# Mutating a minibinder against a bdelloid CTCK domain-containing protein

The target is a CTCK domain-containing protein from Bdelloidea.

Target sequence: MTMTMILHLIFYSVITATTISTIHPCYVKSYLEVLNLRDCLNSSIQIETTYCRGYCYSKDYLIYDWQSEAIPYRHQHYIRCCSPNITISREIKVICNDKQQRIIKYPFVQQCQCKFCIDDCVS

Starting minibinder: MDIKFDPDRNMYSYVAERGDKIVAVFIELKPQPGGLVQLHVRARIRSADPSKPDYVLSLSRFMLEEDADITDDAIEQIVREAVAELDEN

Computed backbone of the complex, before any changes:
């Protein structure tokens, strides 16, 4: 573990404390995505895009299992995941080394929402 | 690091203990149109106190399929980022 990593963790903790919370509910986060277009350019390009990140509340539920005469109820796991709710398609135009124009379409998330997702058990 | 892979689901899984919490992490790659994949990471954090709710930290990110070469180092970084906000300093 490097001194840089330790300092970043401490720095982030101080900043988040001054913003009141270190746990962020489901939200849209911006980032720069690096695209390597090796068949078009000798270098990479950057696009500004978004993704979903954050915490969602999950709770076990008891459901009636009348097929089990010994244990009529069982726990059912409902996991909610921070997922795209509204996504649009964005485009950029790239002029390749061979002077051909290439249009790159990518999804851009405008809204995130906690949605049910399938909980895959870890054995 | 014991990262497990389920080829039928194209999904990686990892379980960690952090203090009194158990963190189960799942990393799924979903194919998308246009040569893209969706990287879906979810981390379910369960406290040892059964009266407290579970929290699910998740992220969902698109990237080029050719850039989605999942290595042990890349998975380890994703897992560390997914749980880092809950670590006590």
């Amino acid at each position: 573990m490097t001194m840089t990593m330790i300092l970043h963790l401490i720095f982030y903790s101080v900043i988040t404390a001054t913003t009141i919370s270190t746990i962020h509910p489901c939200y849209v986060k911006s980032y720069l995505e690096v695209l390597n277009l090796r068949d078009c350019l000798n270098s990479s390009i950057q696009i500004e895009t978004t993704y979903c990140r954050g915490y969602c509340y999950s709770k076990d539920y008891l459901i009636y299992d009348w097929q089990s005469e010994a244990i009529p109820y069982r726990h059912q796991h409902y996991i909610r995941c921070c997922s795209p709710n509204i996504t649009i398609s964005r485009e950029i135009k790239v002029i390749c080394n061979d002077k051909q124009q290439r249009i790159i379409k990518y999804p851009f998330v405008q809204q995130c929402q906690c949605k049910f997702c399938i909980d895959d058990c870890v054995s | 690091m014991d990262i497990k892979f389920d080829p039928d689901r194209n999904m990686y899984s990892y379980v960690a203990e952090r203090g009194d919490k158990i963190v189960a992490v799942f990393i799924e790659l979903k194919p998308q149109p246009g040569g893209l994949v969706q990287l879906h990471v979810r981390a379910r954090i369960r406290s040892a106190d059964p009266s407290k709710p579970d929290y699910v930290l998740s992220l969902s990110r698109f990237m080029l399929e050719e850039d989605a070469d999942i290595t042990d180092d890349a998975i380890e970084q994703i897992v560390r980022e997914a749980v880092a906000e809950l670590d006590e300093n």

All structures and binding outcomes here are computed predictions, and none has been measured.

## Phe62Asn

The Phe62Asn mutant scores below the starting design, which remains the template. Phe62, in the binder's fifth strand, rests against the target's Pro107, whereas with asparagine the complex cannot be modelled with confidence. Aromatic rings stack well on proline, and a small polar amide is probably a poor substitute.

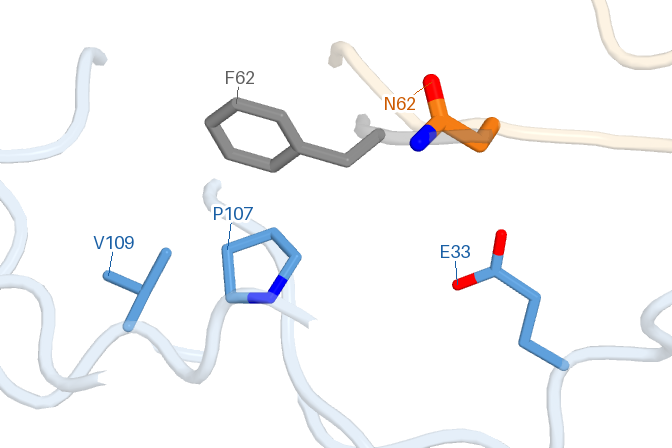
Phe62Asn near the target's Glu33, Pro107 and Val109, with the old side chain in gray, the new one in orange and target residues in blue. The close-ups each come from a single predicted structure, whose polar contacts are dashed; the text counts only contacts that most of the models share.

## Glu81Thr

Glu81Thr scores level with the template and is not kept. From the binder's helix, Glu81 only grazes the target's Arg53, and threonine makes no lasting contact with the target. Opposite charges that scarcely meet seem to contribute little.

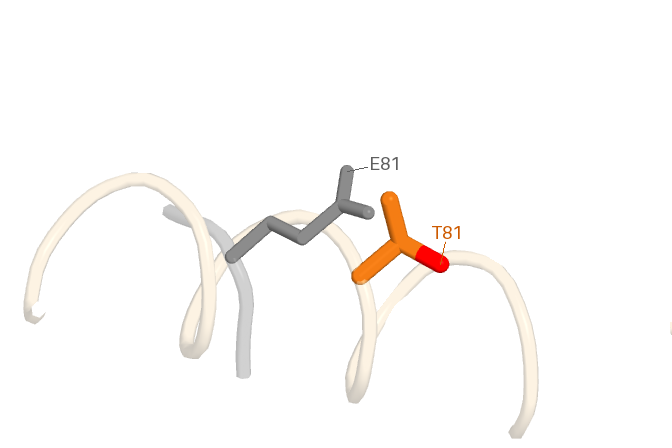
The site of Glu81Thr, with no target residue near enough to be drawn.

## Leu57His

Leu57His brings a predicted gain, and this mutant becomes the template. Leu57, in the fifth strand, lies against the target's Gly54 and Tyr55; histidine keeps these contacts and also reaches Arg53. A flat, polar ring may suit the shallow surface over a glycine, flanked by aromatic and charged neighbors. The gain comes even though the binder's Val15 and Phe26 lose touch with the target's Val122.

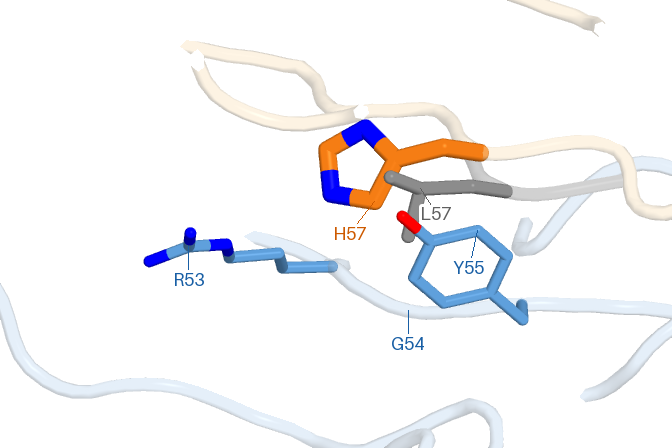
Leu57His beside the target's Arg53, Gly54 and Tyr55.

## Arg61Leu

Arg61Leu causes a large predicted loss, and the template stands. Arg61, farther along the fifth strand, lies against the target's Tyr31, and the leucine mutant has no reliable bound arrangement. Arginine can lay a long chain and a flat, positive tip over an aromatic ring. Leucine offers only a shorter hydrocarbon surface, which appears insufficient.

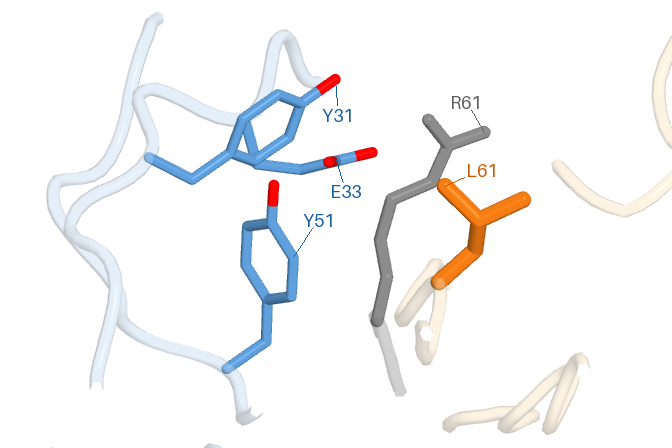
Arg61Leu, overlaid on the template's pose, with the target's Tyr31, Glu33 and Tyr51.

## Phe26Ile

Phe26Ile is expected to hurt binding and is set aside. In the binder's third strand, phenylalanine brushes the target's Asp119, while isoleucine brushes Asp120 and the binder settles in a shifted position. Such faint contacts do not explain the loss.

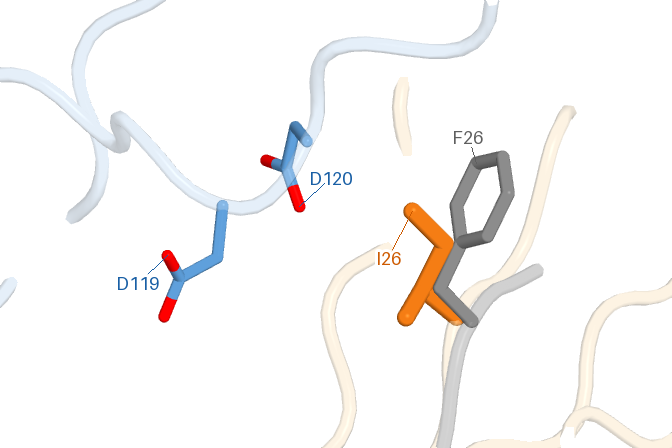
Phe26Ile near the target's Asp119 and Asp120.

## His57Asp

The His57Asp mutant scores far below the template, so histidine stays. The ring covers the target's Arg53, Gly54 and Tyr55, but with aspartate the placement of the binder becomes uncertain. A nearby arginine is evidently not enough to make an acid welcome. Leucine and histidine both supply a packing surface, whereas aspartate is short and its charge is costly to shield from water.

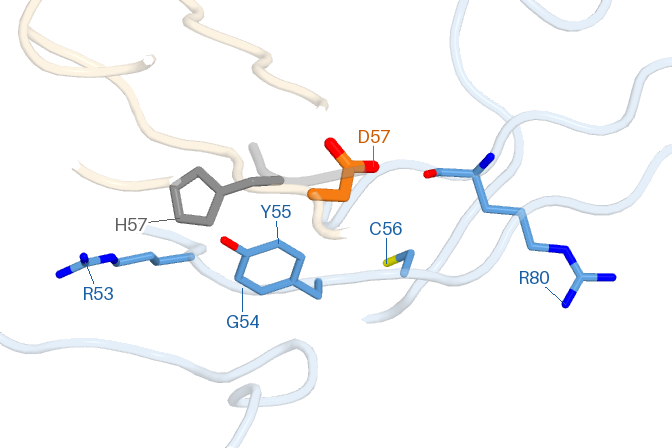
His57Asp, overlaid on the template's pose, with target residues including Arg53, Gly54, Tyr55 and Arg80.

## Leu86Lys

A large predicted loss follows Leu86Lys, which is discarded. Leu86 projects from the binder's helix onto the target's Tyr55, and the lysine mutant yields no dependable model of the complex. The likely cause is that a flexible, charged side chain replaces a compact nonpolar cover for the tyrosine ring.

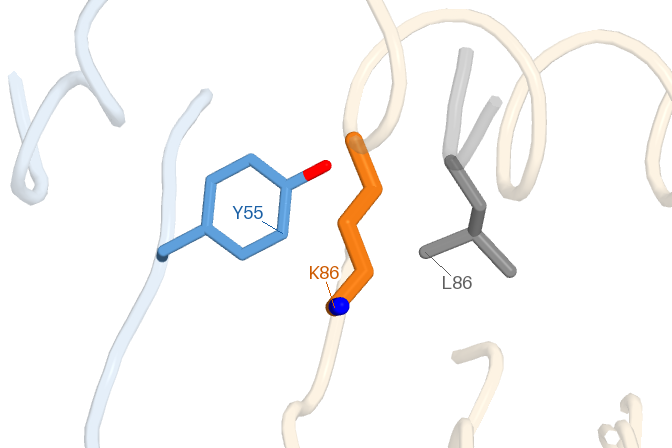
Leu86Lys, overlaid on the template's pose, beside the target's Tyr55.

## Pro53Asp

Pro53Asp scores far above the template and takes its place, carrying His57 with it. In the loop leading into the fifth strand, Pro53 only skims the target's Tyr57 and Ser58. Aspartate both presses against that tyrosine and hydrogen-bonds to it, and the binder's Asn89 gains a hydrogen bond to the target's Tyr55. A carboxylate is a good acceptor for a tyrosine hydroxyl, and removing proline may also free the loop to approach more closely.

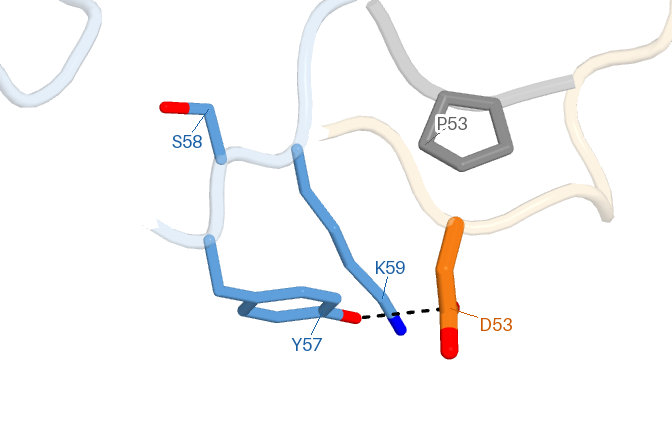
Pro53Asp with the target's Tyr57, Ser58 and Lys59.

## Leu59Phe

Leu59Phe is expected to hurt binding badly and is not adopted. At this fifth-strand position, both leucine and phenylalanine sit against the target's Tyr51 and Arg53. The visible differences lie farther along, where the binder's Phe62 leaves the target's Pro84 and the binder's Leu64 leaves the target's Ile104. The site may be closely matched to leucine, so that a bulkier ring disturbs the seating of the strand.

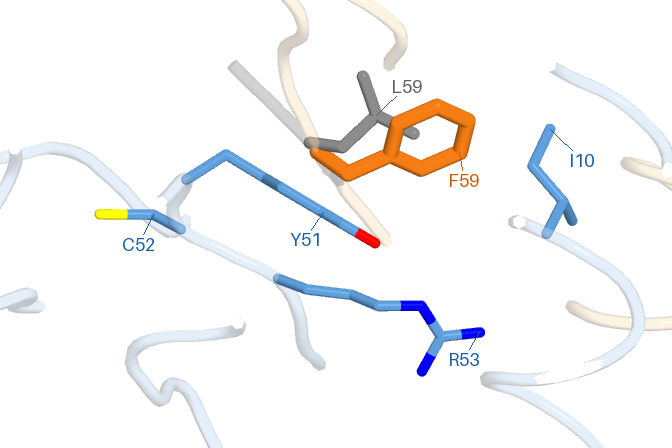
Leu59Phe with the target's Ile10, Tyr51, Cys52 and Arg53.

## Glu85Tyr

The Glu85Tyr mutant falls far below the template in score and is dropped. Glu85, on the helix, forms a salt bridge with the target's Arg53 and a backbone hydrogen bond to the target's Tyr55. Tyrosine touches both residues but makes neither bond, suggesting that packing cannot replace the charge pair.

Other contacts suffer too. The binder's His57 and Leu64 part from the target's Gly54 and Ile104, respectively. The binder's Asp67 loses its hydrogen bond to the backbone of the target's Asn36 and ends up near the target's Glu33, a like charge.

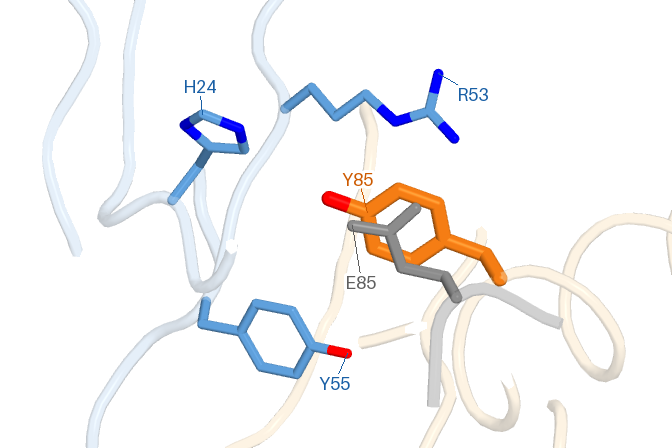
Glu85Tyr with the target's His24, Arg53 and Tyr55.

## His40Tyr

His40Tyr gives a predicted loss, leaving the template as it is. His40, in the fourth strand, nestles against the target's Cys81, while tyrosine makes only glancing contact with the target's Ser83. The larger ring may not fit the same space. The binder's Arg9 gains a salt bridge to the target's Asp120, and its Phe26 meets the target's Cys121, but these additions do not compensate.

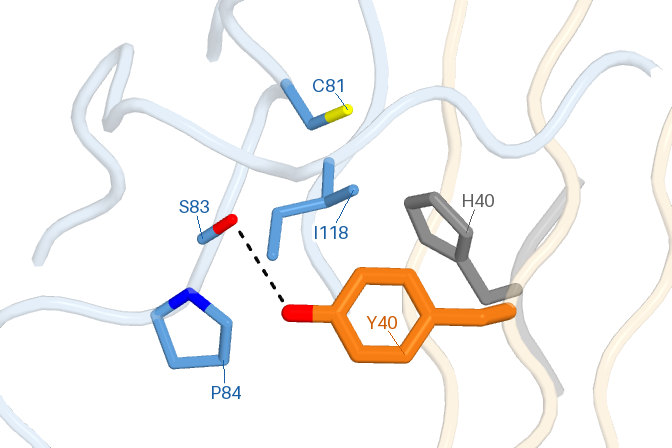
His40Tyr with the target's Cys81, Ser83, Pro84 and Ile118.

## Ala24Gly

Ala24Gly makes no appreciable difference to the prediction, and alanine is retained. Neither residue at this third-strand position contacts the target consistently, so removing the methyl group takes nothing evident from the interface.

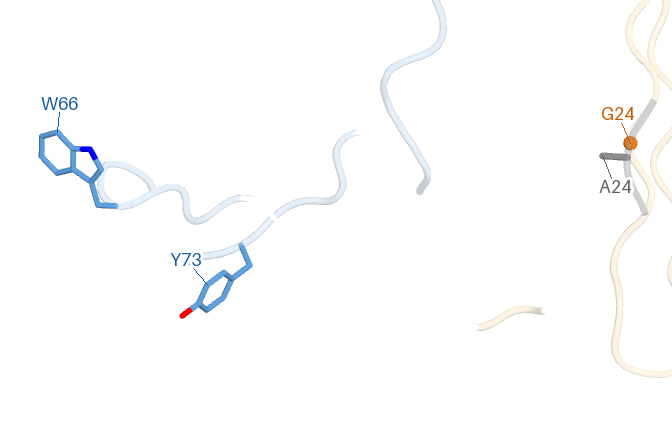
Ala24Gly with the target's Trp66 and Tyr73.

## Glu88His

With Glu88His the score is about the same, and the template is unchanged. Near the end of the helix, glutamate and histidine alike just brush the target's Thr22. This peripheral position seems indifferent to the exchange of an acid for a ring.

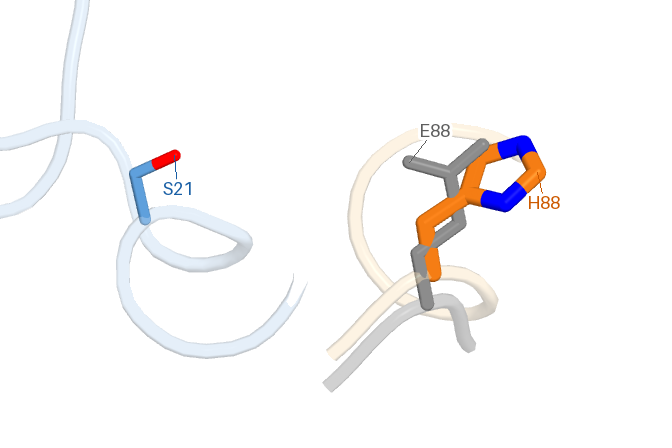
Glu88His near the target's Ser21.

## Arg42Ile

Arg42Ile is expected neither to help nor to hurt, and is not carried forward. Arg42, in the fourth strand, lies against the target's Cys81 and Asp120 and forms a salt bridge with the latter. Isoleucine keeps only the cysteine contact. The bridge thus appears dispensable, perhaps because a charge pair on a loop near the target's terminus gains little over contact with water.

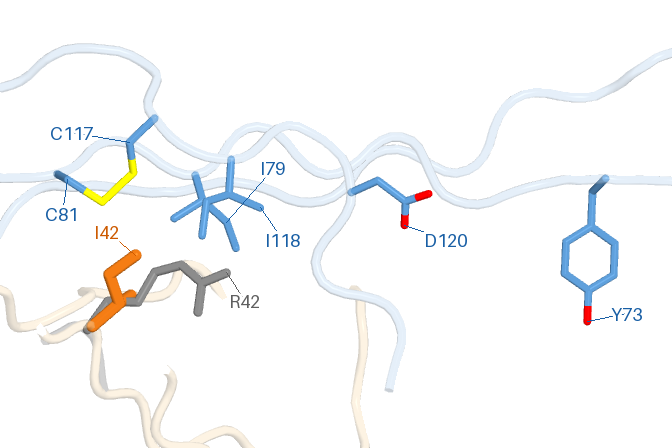
Arg42Ile with target residues including Ile79, Cys81 and Asp120.

## Glu28Ile

The Glu28Ile mutant scores about even with the template, which keeps its glutamate. Glu28, in the third strand, has no persistent partner on the target, whereas isoleucine reaches the target's Asp119. A hydrocarbon has little to offer a carboxylate, which may be why the added contact brings no benefit.

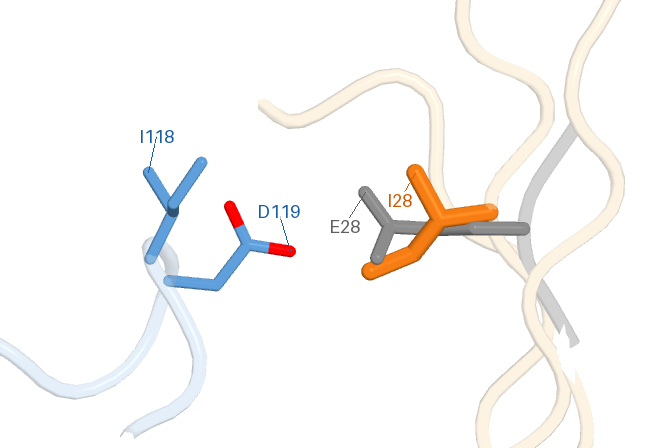
Arrangement of Glu28Ile beside the target's Ile118 and Asp119.

## Arg61Glu

For Arg61Glu the predicted loss is large, and arginine stays. In the current template, Arg61 lies against the target's Tyr31 and Tyr51 and forms a salt bridge with its Glu33. With glutamate, no convincing bound structure emerges. Charge reversal would set acid against acid, but neutral leucine also fared badly, so repulsion is unlikely to be the whole cause. The site seems to favor arginine's combination of reach, flat tip and positive charge.

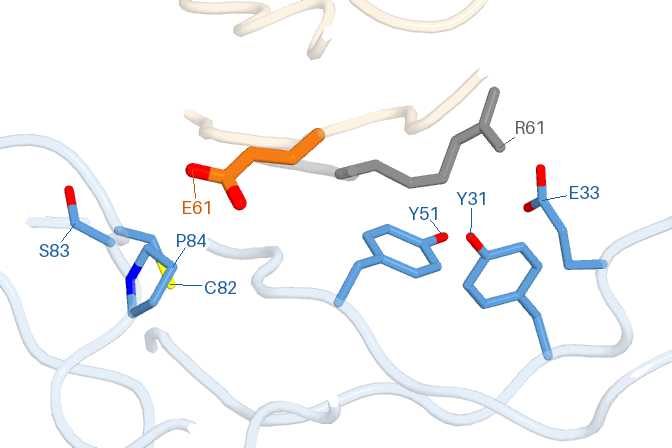
Arg61Glu, overlaid on the template's pose, with target residues including Tyr31, Glu33 and Tyr51.

## Leu59Ala

Leu59Ala scores below the template and is passed over. Alanine still touches the target's Tyr51 and Arg53, though with less surface than leucine, and the binder's Phe62 again loses the target's Pro84. Both a smaller and a larger side chain do worse than leucine, which points to a preference for intermediate size. Of the two, the excess bulk of phenylalanine costs more.

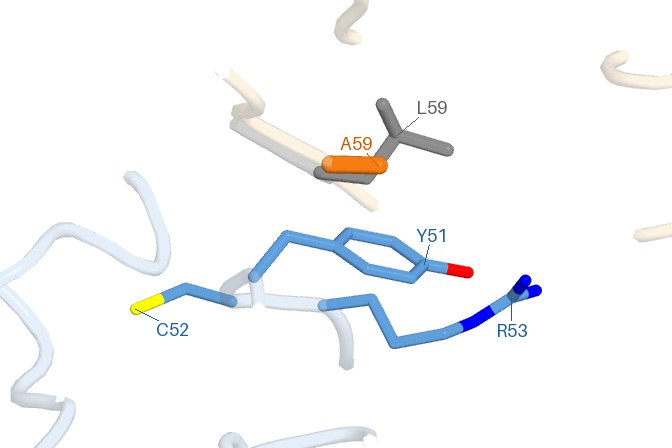
Leu59Ala with the target's Tyr51, Cys52 and Arg53.

## Glu65Met

Glu65Met is expected to help, and the mutant becomes the template. Glu65, toward the end of the fifth strand, has no stable contact with the target; methionine lightly touches the target's Leu35. A nonpolar chain suits that neighbor, but so slight a contact hardly explains the gain.

The binder also shifts. Its Gly34 gains a backbone hydrogen bond to the target's Arg102, while its Gln38 and Arg44 meet the target's Pro107 and Cys81. In exchange, the binder's Leu36, His40 and His57 give up contacts with the target's Pro107, Cys81 and Arg53, respectively. The benefit may come from this reseating as a whole.

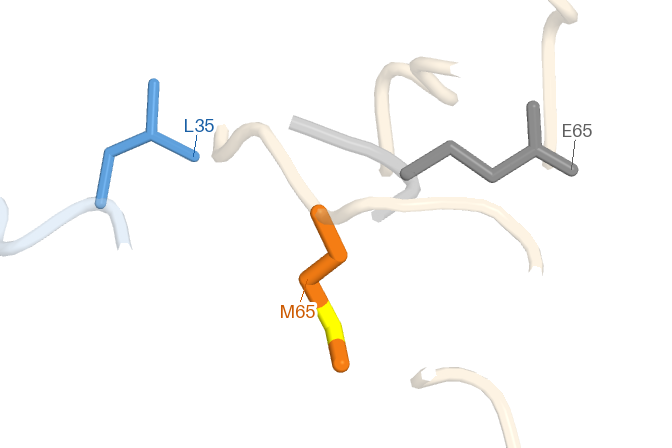
Glu65Met beside the target's Leu35.

## Leu57His + Pro53Asp + Glu65Met

The best design overall combines Leu57His + Pro53Asp + Glu65Met. It scores far above the starting design, and its interface is predicted with confidence.

Final minibinder: MDIKFDPDRNMYSYVAERGDKIVAVFIELKPQPGGLVQLHVRARIRSADPSKDDYVHSLSRFMLMEDADITDDAIEQIVREAVAELDEN

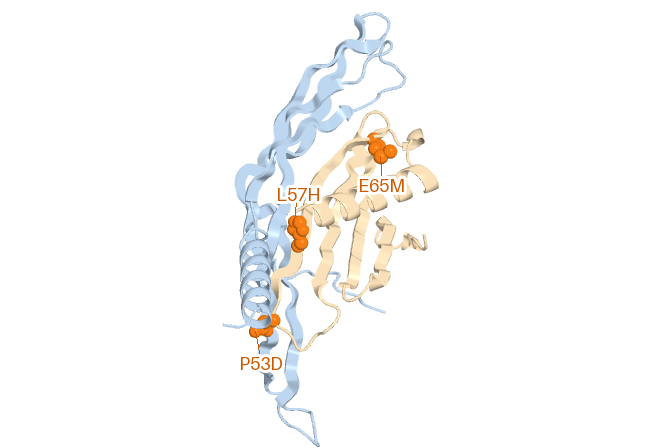
The whole final complex, with the target in pale blue, the binder in pale orange and the side chains that differ from the start as orange spheres.

## What the target wants from a binder

The predictions favor a binder that pairs a strand antiparallel with the target's Cys52 to Ser58. In the final model, the binder's Asp54, Val56, Ser58 and Ser60 form backbone hydrogen bonds with the target's Ser58, Cys56, Gly54 and Cys52, respectively.

Along and just before that strand, the favored binder has aspartate at 53 to hydrogen-bond with the target's Tyr57, and histidine at 57 over the target's Gly54 and Tyr55. It has a medium-sized hydrophobic residue, leucine, at 59 against the target's Tyr51 and Arg53, arginine at 61 against the target's Tyr31 and Tyr51, and an aromatic ring at 62 on the target's Pro107 and Val109. Methionine is preferred to glutamate at 65, for less certain reasons. On the binder's helix, an acid at 85 pairs with the target's Arg53, and leucine at 86, which covered the target's Tyr55 when tested, is preferred to lysine.

The changes predicted to cost most are an acid at binder position 57, extra bulk at 59, loss of arginine at 61, tyrosine at 85 and lysine at 86. Isoleucine at 26, tyrosine at 40, alanine at 59 and asparagine at 62 are also disfavored. Binder positions 24, 28, 42, 81 and 88 tolerate the substitutions tried, and added contacts with the target's C-terminal loop around Asp119 and Asp120 show no predicted payoff.